The starting design is a nanobody (VHH) directed at a VOC domain-containing protein from the Nitrospinae/Tectomicrobia group.

Target sequence: MDFSFDHVHLICRDVKGMAEFFERVFGGERILDDPDFHGAPNIVVRVGAAKVFCRGVRPNEKPGPSCGGSVMGLDHFSFTVEDTREAAEFVRARGARFIREPGPSGLGGRWTAYIQAPEEVRIELSQRTI

Starting nanobody: QVQLQESGGGLVQPGGSLRLSCSASGSLSNINAMGWYRQALGKQRELVANILSTGSTYYIDSVKGRFTISRDNAKNMVYLQMNSLKPEDTAVYFCNALIRIGSYGSKFTEYWGQGTQVTVSS

Computed backbone of the complex, before any changes:
Amino acid sequence: MDFSFDHVHLICRDVKGMAEFFERVFGGERILDDPDFHGAPNIVVRVGAAKVFCRGVRPNEKPGPSCGGSVMGLDHFSFTVEDTREAAEFVRARGARFIREPGPSGLGGRWTAYIQAPEEVRIELSQRTI
Amino acid sequence: QVQLQESGGGLVQPGGSLRLSCSASGSLSNINAMGWYRQALGKQRELVANILSTGSTYYIDSVKGRFTISRDNAKNMVYLQMNSLKPEDTAVYFCNALIRIGSYGSKFTEYWGQGTQVTVSS
């Protein structure tokens, strides 16, 4: 039995804006645009091998509030890059704002950076080591 | 290989308008985005406006409501309509294309035009 990571699922107030952020900043490819995914819109953007679901709030949902700091549970997610400093300049040129600039503070001394996405979502860029 | 050629720059008074054009030629498949960047004297190049292959547009705050990016796919042209120009819009404007390469990876090649000067002065 083999498992593979499929996607990150984001509940968004601004579904279009979130999807466009991944398309603009990361060069993501919109692979699905469903206006009614069980009662709310869903746009799926592919970034390399990963998928990001940008979904609206469904009629009977009460999602917890967004938090601007560290949270219990899922705190952030990460994209692997070959060169973190080069990737940081790529996303900066496309309007990304940094929570933390590139530096060698990642696991095993790998270079990482942290990017502020819309709606308090935090994204790490992490240097490939394997 | 992609080649980009800008035109439409010049000298204009504050409040005036200019329309920049960018002609693209070469291997134009797999364009992810095209856009306009500018570089003022002594400053770093900055994004001004961007248009994705999906048609979605983006503008930096300082130009929203004044600038409009558009694309004519039949002519392989990208335009930047610049209205209500201000002295702070003075810069060299560059056309940019981001081309996706490879089938499943997020690998890209960027192409740049040579730039066109826009000068806004009284």

All structures and effects on binding described here are computational estimates, not measurements. Residues are numbered sequentially along each chain, without an antibody numbering scheme.

The nanobody lies across two target helices and a loop. On the first helix, its CDR2 residues S56, L52 and Y58 meet target E20, E23 and R24, respectively. In the following loop, the backbone of target G27 forms hydrogen bonds with binder N32 (CDR1) and R100 (CDR3). On the second helix, target F90, A93 and R94 face framework residues Y37 and L47 and CDR3 residues L98, F108 and E110. Each variant is built on the template, meaning the best design so far.

The first variant combines R100D and S106T in CDR3, where R100 bonds to the target G27 backbone and S106 grazes target G48. The pair is predicted to be unfavorable for binding and is not kept. No reliable pose emerges. Aspartate may be too short to reach the loop, and cannot donate arginine's hydrogen bonds, but its effect is not separated from that of S106T.

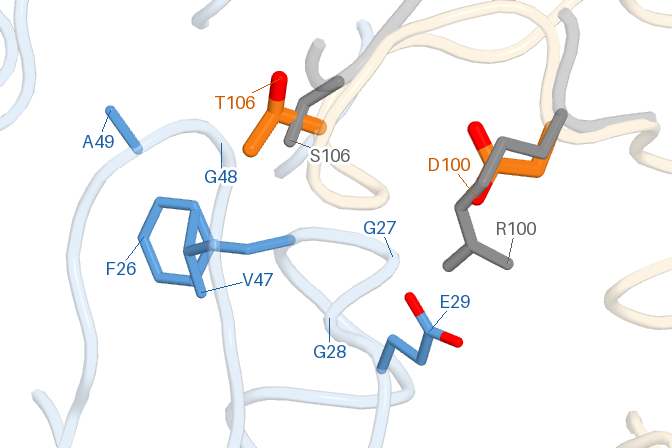
R100D and S106T overlaid on the template's pose near target G27, E29 and G48, with old side chains gray, new ones orange and target residues blue. These views use one predicted model apiece and draw its polar contacts as dashes; the text goes by what most predictions agree on, which may be fewer bonds.

The next variant carries N96V, L98K and F108M in CDR3. N96 brushes target R94, L98 rests against F90 and R94, and F108 covers G27 and F90. Relative to the template, the set is expected to be detrimental to binding, and it is dropped. The binding geometry is uncertain. A charge in a nonpolar contact could be responsible, although any of the three substitutions may contribute.

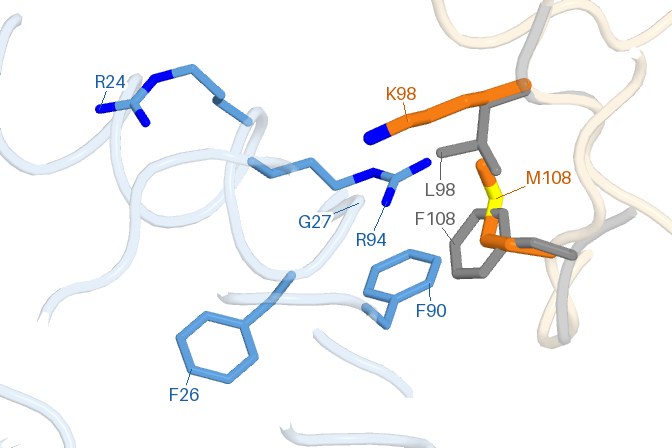
L98K and F108M overlaid on the template's pose near target G27, F90 and R94.

L52Y replaces the CDR2 leucine lying against target E23. According to the model, it likely enhances binding greatly, and the variant becomes the template. Y52 still contacts E23, perhaps covering it better with its broad ring. Elsewhere, binder Y37 moves its hydrogen bond from target A93 to R94, binder L47 shifts from target R94 to R24, and binder S56 loses its bond to target E20. The gain may therefore partly reflect a resettling of the whole interface.

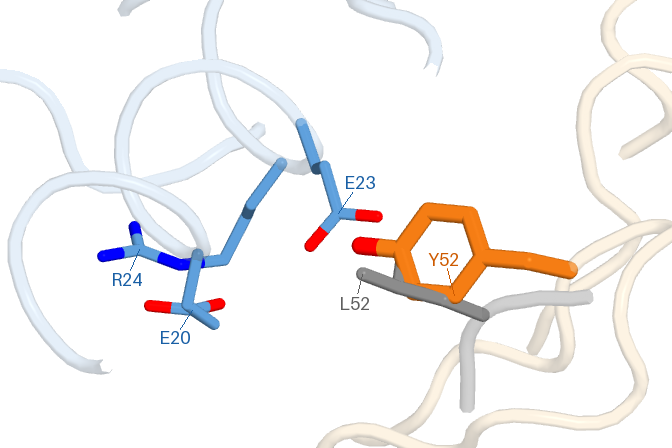
L52Y beside target E20, E23 and R24.

N32H and F108V alter two contacts with target G27, a backbone hydrogen bond from N32 and packing by F108. Together they are computed to be favorable for binding, and both are carried forward. H32 bonds to the target E23 backbone and lies against G27, while V108 only skims F26, G27 and F90. Binder R100 gains a bond to the target G28 backbone and contact with E29. The smaller valine may let the loop settle against R100, though neither substitution can be credited alone.

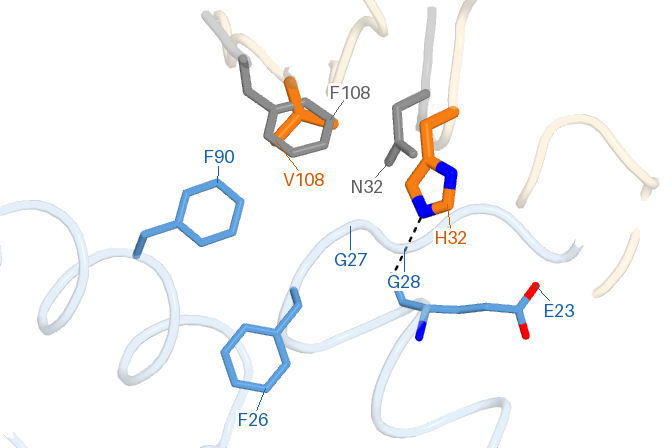
N32H and F108V beside target E23, G27, G28 and F90.

Y58L and R100W come next. Binder Y58 lies across target E20 and R24, and R100 now engages G27, G28 and E29. The pair is predicted to be strongly detrimental relative to the template, which stays unchanged. The variant cannot be placed with confidence. Plausibly, leucine covers less of the helix and tryptophan cannot reproduce arginine's multiple hydrogen bonds.

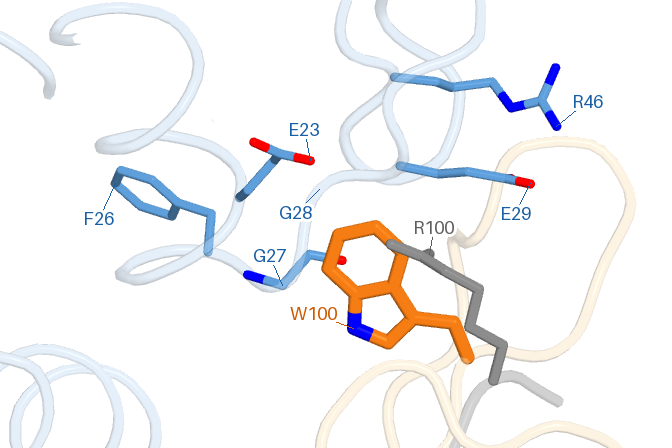
R100W overlaid on the template's pose near target G27, G28 and E29.

R100N changes only the arginine that holds the target G27 and G28 backbone and touches E29. The model indicates that it likely diminishes binding sharply, so arginine stays. There is no dependable pose, but this single substitution shows that the position matters. Asparagine can donate hydrogen bonds, so the missing properties are probably reach and positive charge.

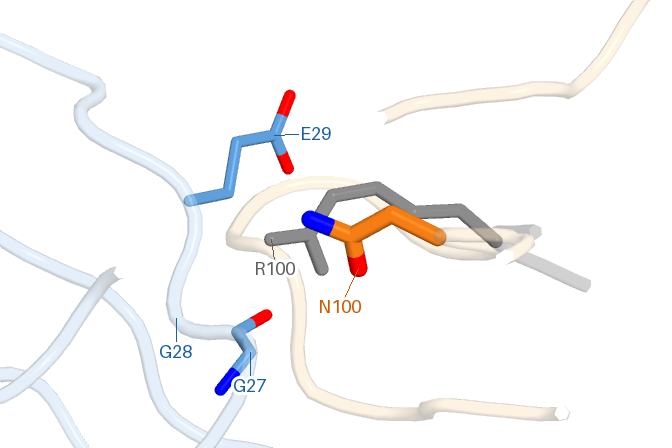
R100N overlaid on the template's pose near target G27, G28 and E29.

L98K, now alone, replaces the leucine resting on target F90. It is predicted to be highly unfavorable for binding and is discarded. Its contacts cannot be assigned reliably. Leucine suits a phenyl ring, whereas lysine would presumably pay to shed water from its charged tip, close to the like charge of target R94.

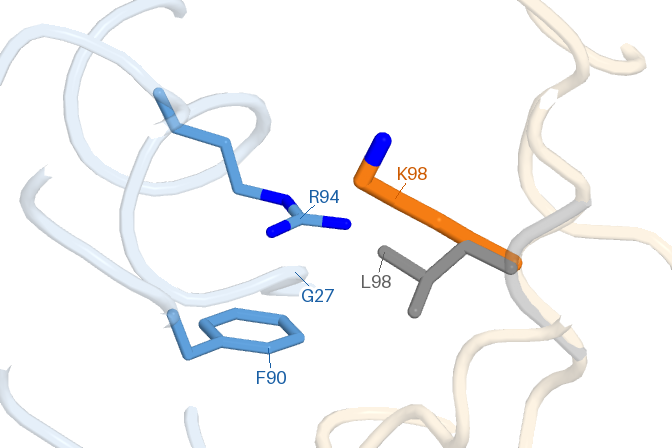
L98K overlaid on the template's pose near target G27, F90 and R94.

Y58W enlarges the CDR2 ring that spans target E20 and R24. Relative to the template, it is expected to be beneficial for binding, and it is adopted. W58 touches the same two residues, so no new partner explains the gain. The larger indole may simply cover their long side chains more fully.

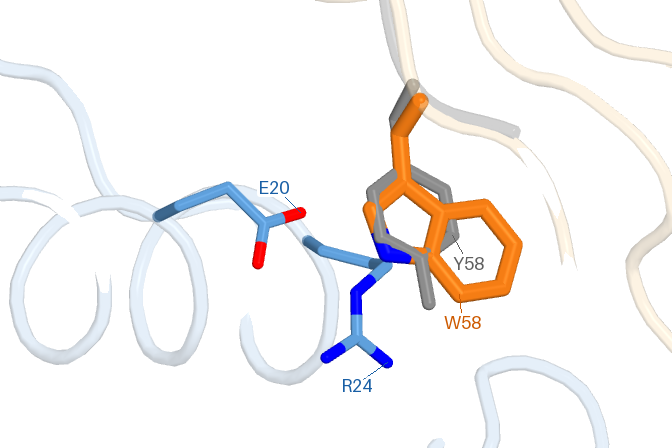
Y58W beside target E20 and R24.

H32Q and W58Q replace the histidine at target E23 and G27 and the tryptophan at E20 and R24. In the model, the pair likely weakens binding by a wide margin, and the template stands. Q32 bonds to the G27 and G28 backbone instead of E23, Q58 retains only R24, and binder L47 loses a contact that it makes with target R94 in the template. Both the lost aromatic surface and the relocated hydrogen bonding could contribute.

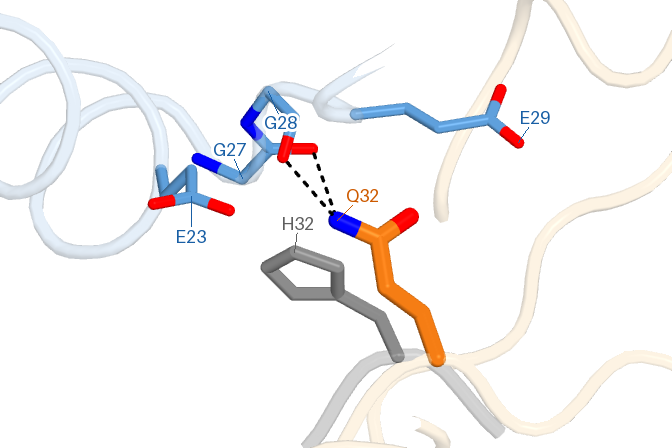
H32Q beside target E23, G27, G28 and E29.

R100P, Y104M and S106F all fall in CDR3. R100 holds the target loop from G27 to E29, the Y104 backbone bonds to target R46, and S106 sits against target G48. The combination is computed to be very unfavorable and is set aside. No trustworthy pose results. Losing arginine may be explanation enough, although proline could also distort CDR3 and phenylalanine could crowd G48.

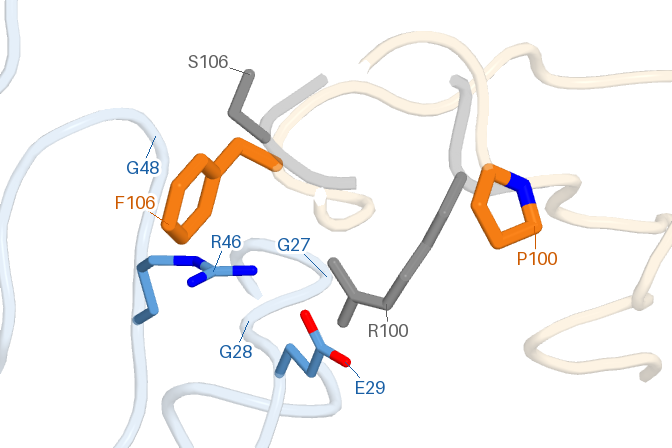
R100P and S106F overlaid on the template's pose near target G27, G28, E29, R46 and G48.

H32D and Y52D change two neighbors of target E23. H32 bonds to its backbone and touches G27, while Y52 lies against E23 and R24. Compared with the template, the pair is predicted to be severely detrimental, and neither is retained. The complex is not confidently resolved. Two added carboxylates would probably be repelled by target E20 and E23, while offering less packing surface than the rings.

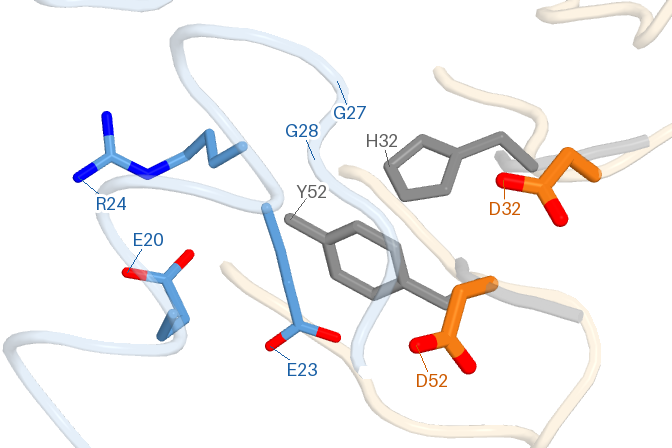
H32D and Y52D overlaid on the template's pose near target E20, E23, R24 and G27.

V108W replaces the valine in light contact with target F26, G27 and F90. The model suggests that it greatly diminishes binding, so valine remains. The variant has no well-defined placement. A loose contact need not mean spare room, and the indole is probably too bulky for this site.

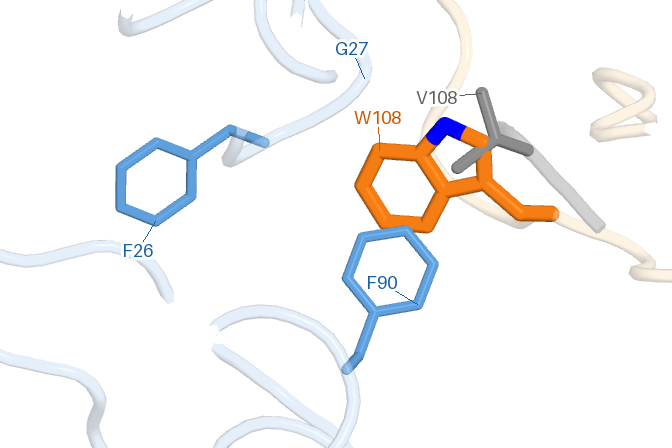
V108W beside target F26, G27 and F90.

R100K keeps the positive charge of the residue that bonds to target G27 and G28 and rests on E29. It is predicted to be strongly unfavorable for binding and is not adopted. K100 keeps only the G27 bond, and binder H32 switches from the backbone of target E23 to that of G28. Charge alone appears insufficient: arginine's flat guanidinium group can probably bridge adjacent backbone carbonyls better than lysine's single amine.

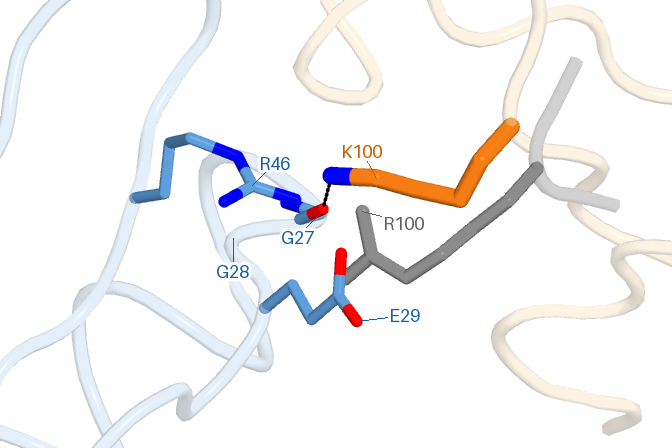
R100K beside target G27, G28, E29 and R46.

V108Y puts tyrosine where valine skims target F26, G27 and F90. It is expected to be highly detrimental relative to the template, which is kept. Y108 lies against G27 and forms a hydrogen bond with its backbone, so the contacts do not explain the loss. Taken with V108W and the earlier variant containing F108V, the result suggests that aromatic bulk fits poorly here.

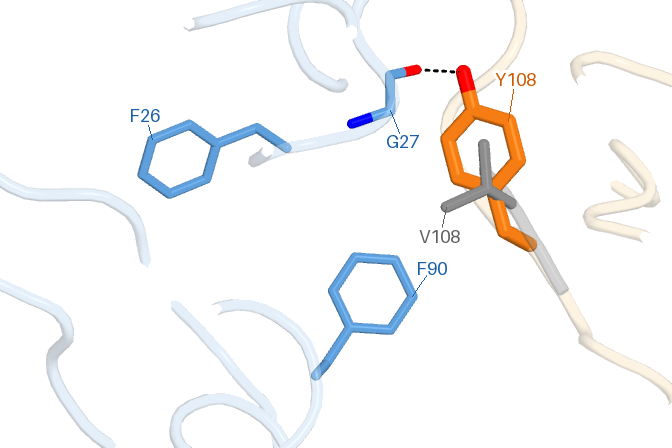
V108Y beside target F26, G27 and F90.

R100E reverses the charge of the side chain engaging target G27, G28 and E29. By the model's account, it likely reduces binding substantially, and arginine is retained. No credible pose is obtained. Glutamate cannot donate hydrogen bonds to backbone carbonyls and is presumably repelled by E29.

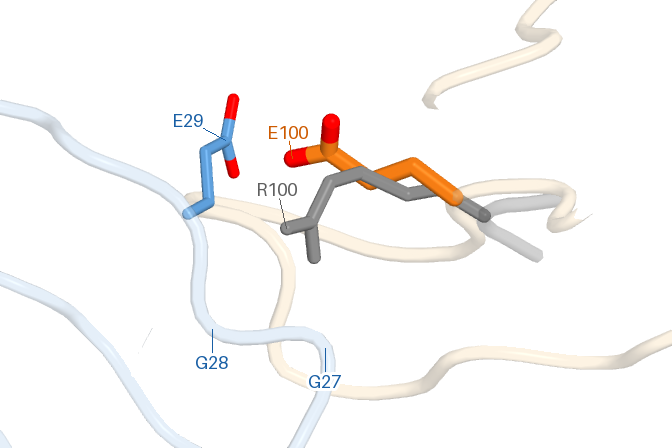
R100E overlaid on the template's pose near target G27, G28 and E29.

I101T, Y104D and E110D are combined in CDR3. I101 has no consistent target contact, Y104 bonds through its backbone to target R46, and E110 touches target F90 and forms a salt bridge with R94. The set is predicted to be favorable for binding and enters the template. T101 still lacks a steady partner, and D104 and D110 preserve the earlier contacts, leaving the gain without a clear structural cause. D104 may complement the charge of R46, or D110 may hold the salt bridge with less flexibility, but no substitution is isolated.

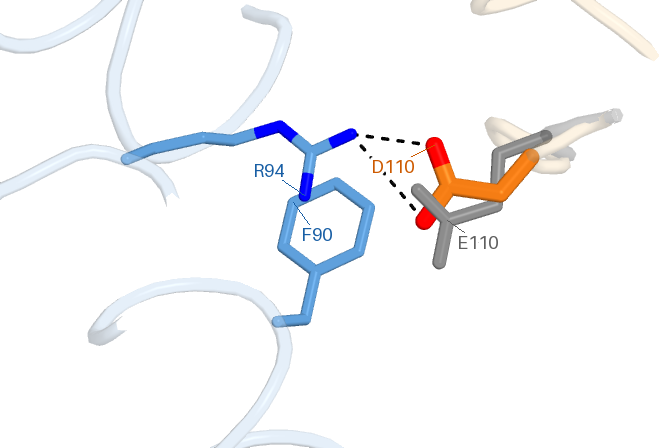
E110D beside target F90 and R94.

The best design overall carries N32H, L52Y, Y58W, I101T, Y104D, F108V and E110D. It is predicted to bind far better than the starting nanobody, and its interface is modelled with confidence.

Final nanobody: QVQLQESGGGLVQPGGSLRLSCSASGSLSNIHAMGWYRQALGKQRELVANIYSTGSTWYIDSVKGRFTISRDNAKNMVYLQMNSLKPEDTAVYFCNALIRTGSDGSKVTDYWGQGTQVTVSS

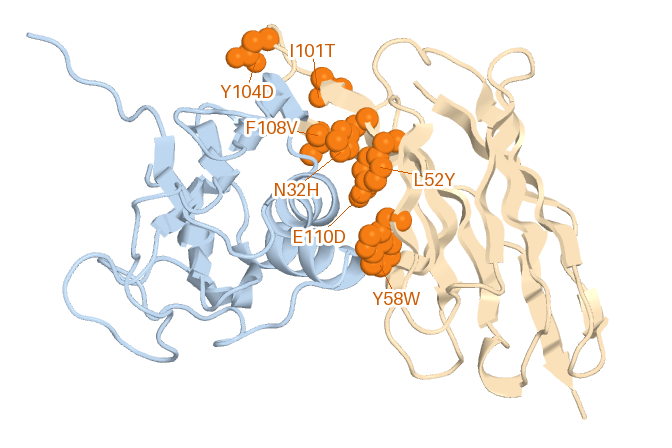
The final complex, with the target pale blue, the binder pale orange and side chains that differ from the start as orange spheres.

The predictions favor a binder that holds the target's G27 and G28 backbone through hydrogen bonds while covering both helices. Arginine at binder position 100 is the clearest preference, since even lysine is a poor replacement. Against target E20, E23 and R24, they favor broad aromatic side chains, tyrosine at 52 and tryptophan at 58, each supported by a single substitution. In the final model, W58 also forms a hydrogen bond with E20. Histidine at 32 reaches the target E23 backbone, although it is only tested alongside other changes.

At target F90, the preferred partners are moderately sized and nonpolar, with leucine at 98 and valine at 108. Target R94 is met by an acidic residue at 110 and by framework Y37 and L47, while target R46 is held by the backbone of binder D104 and G105. The predictions argue against replacing R100, placing lysine at 98 or putting a large aromatic at 108. With less certainty, because those substitutions come in combinations, they also disfavor acidic residues at 32 and 52 and loss of the ring at 58.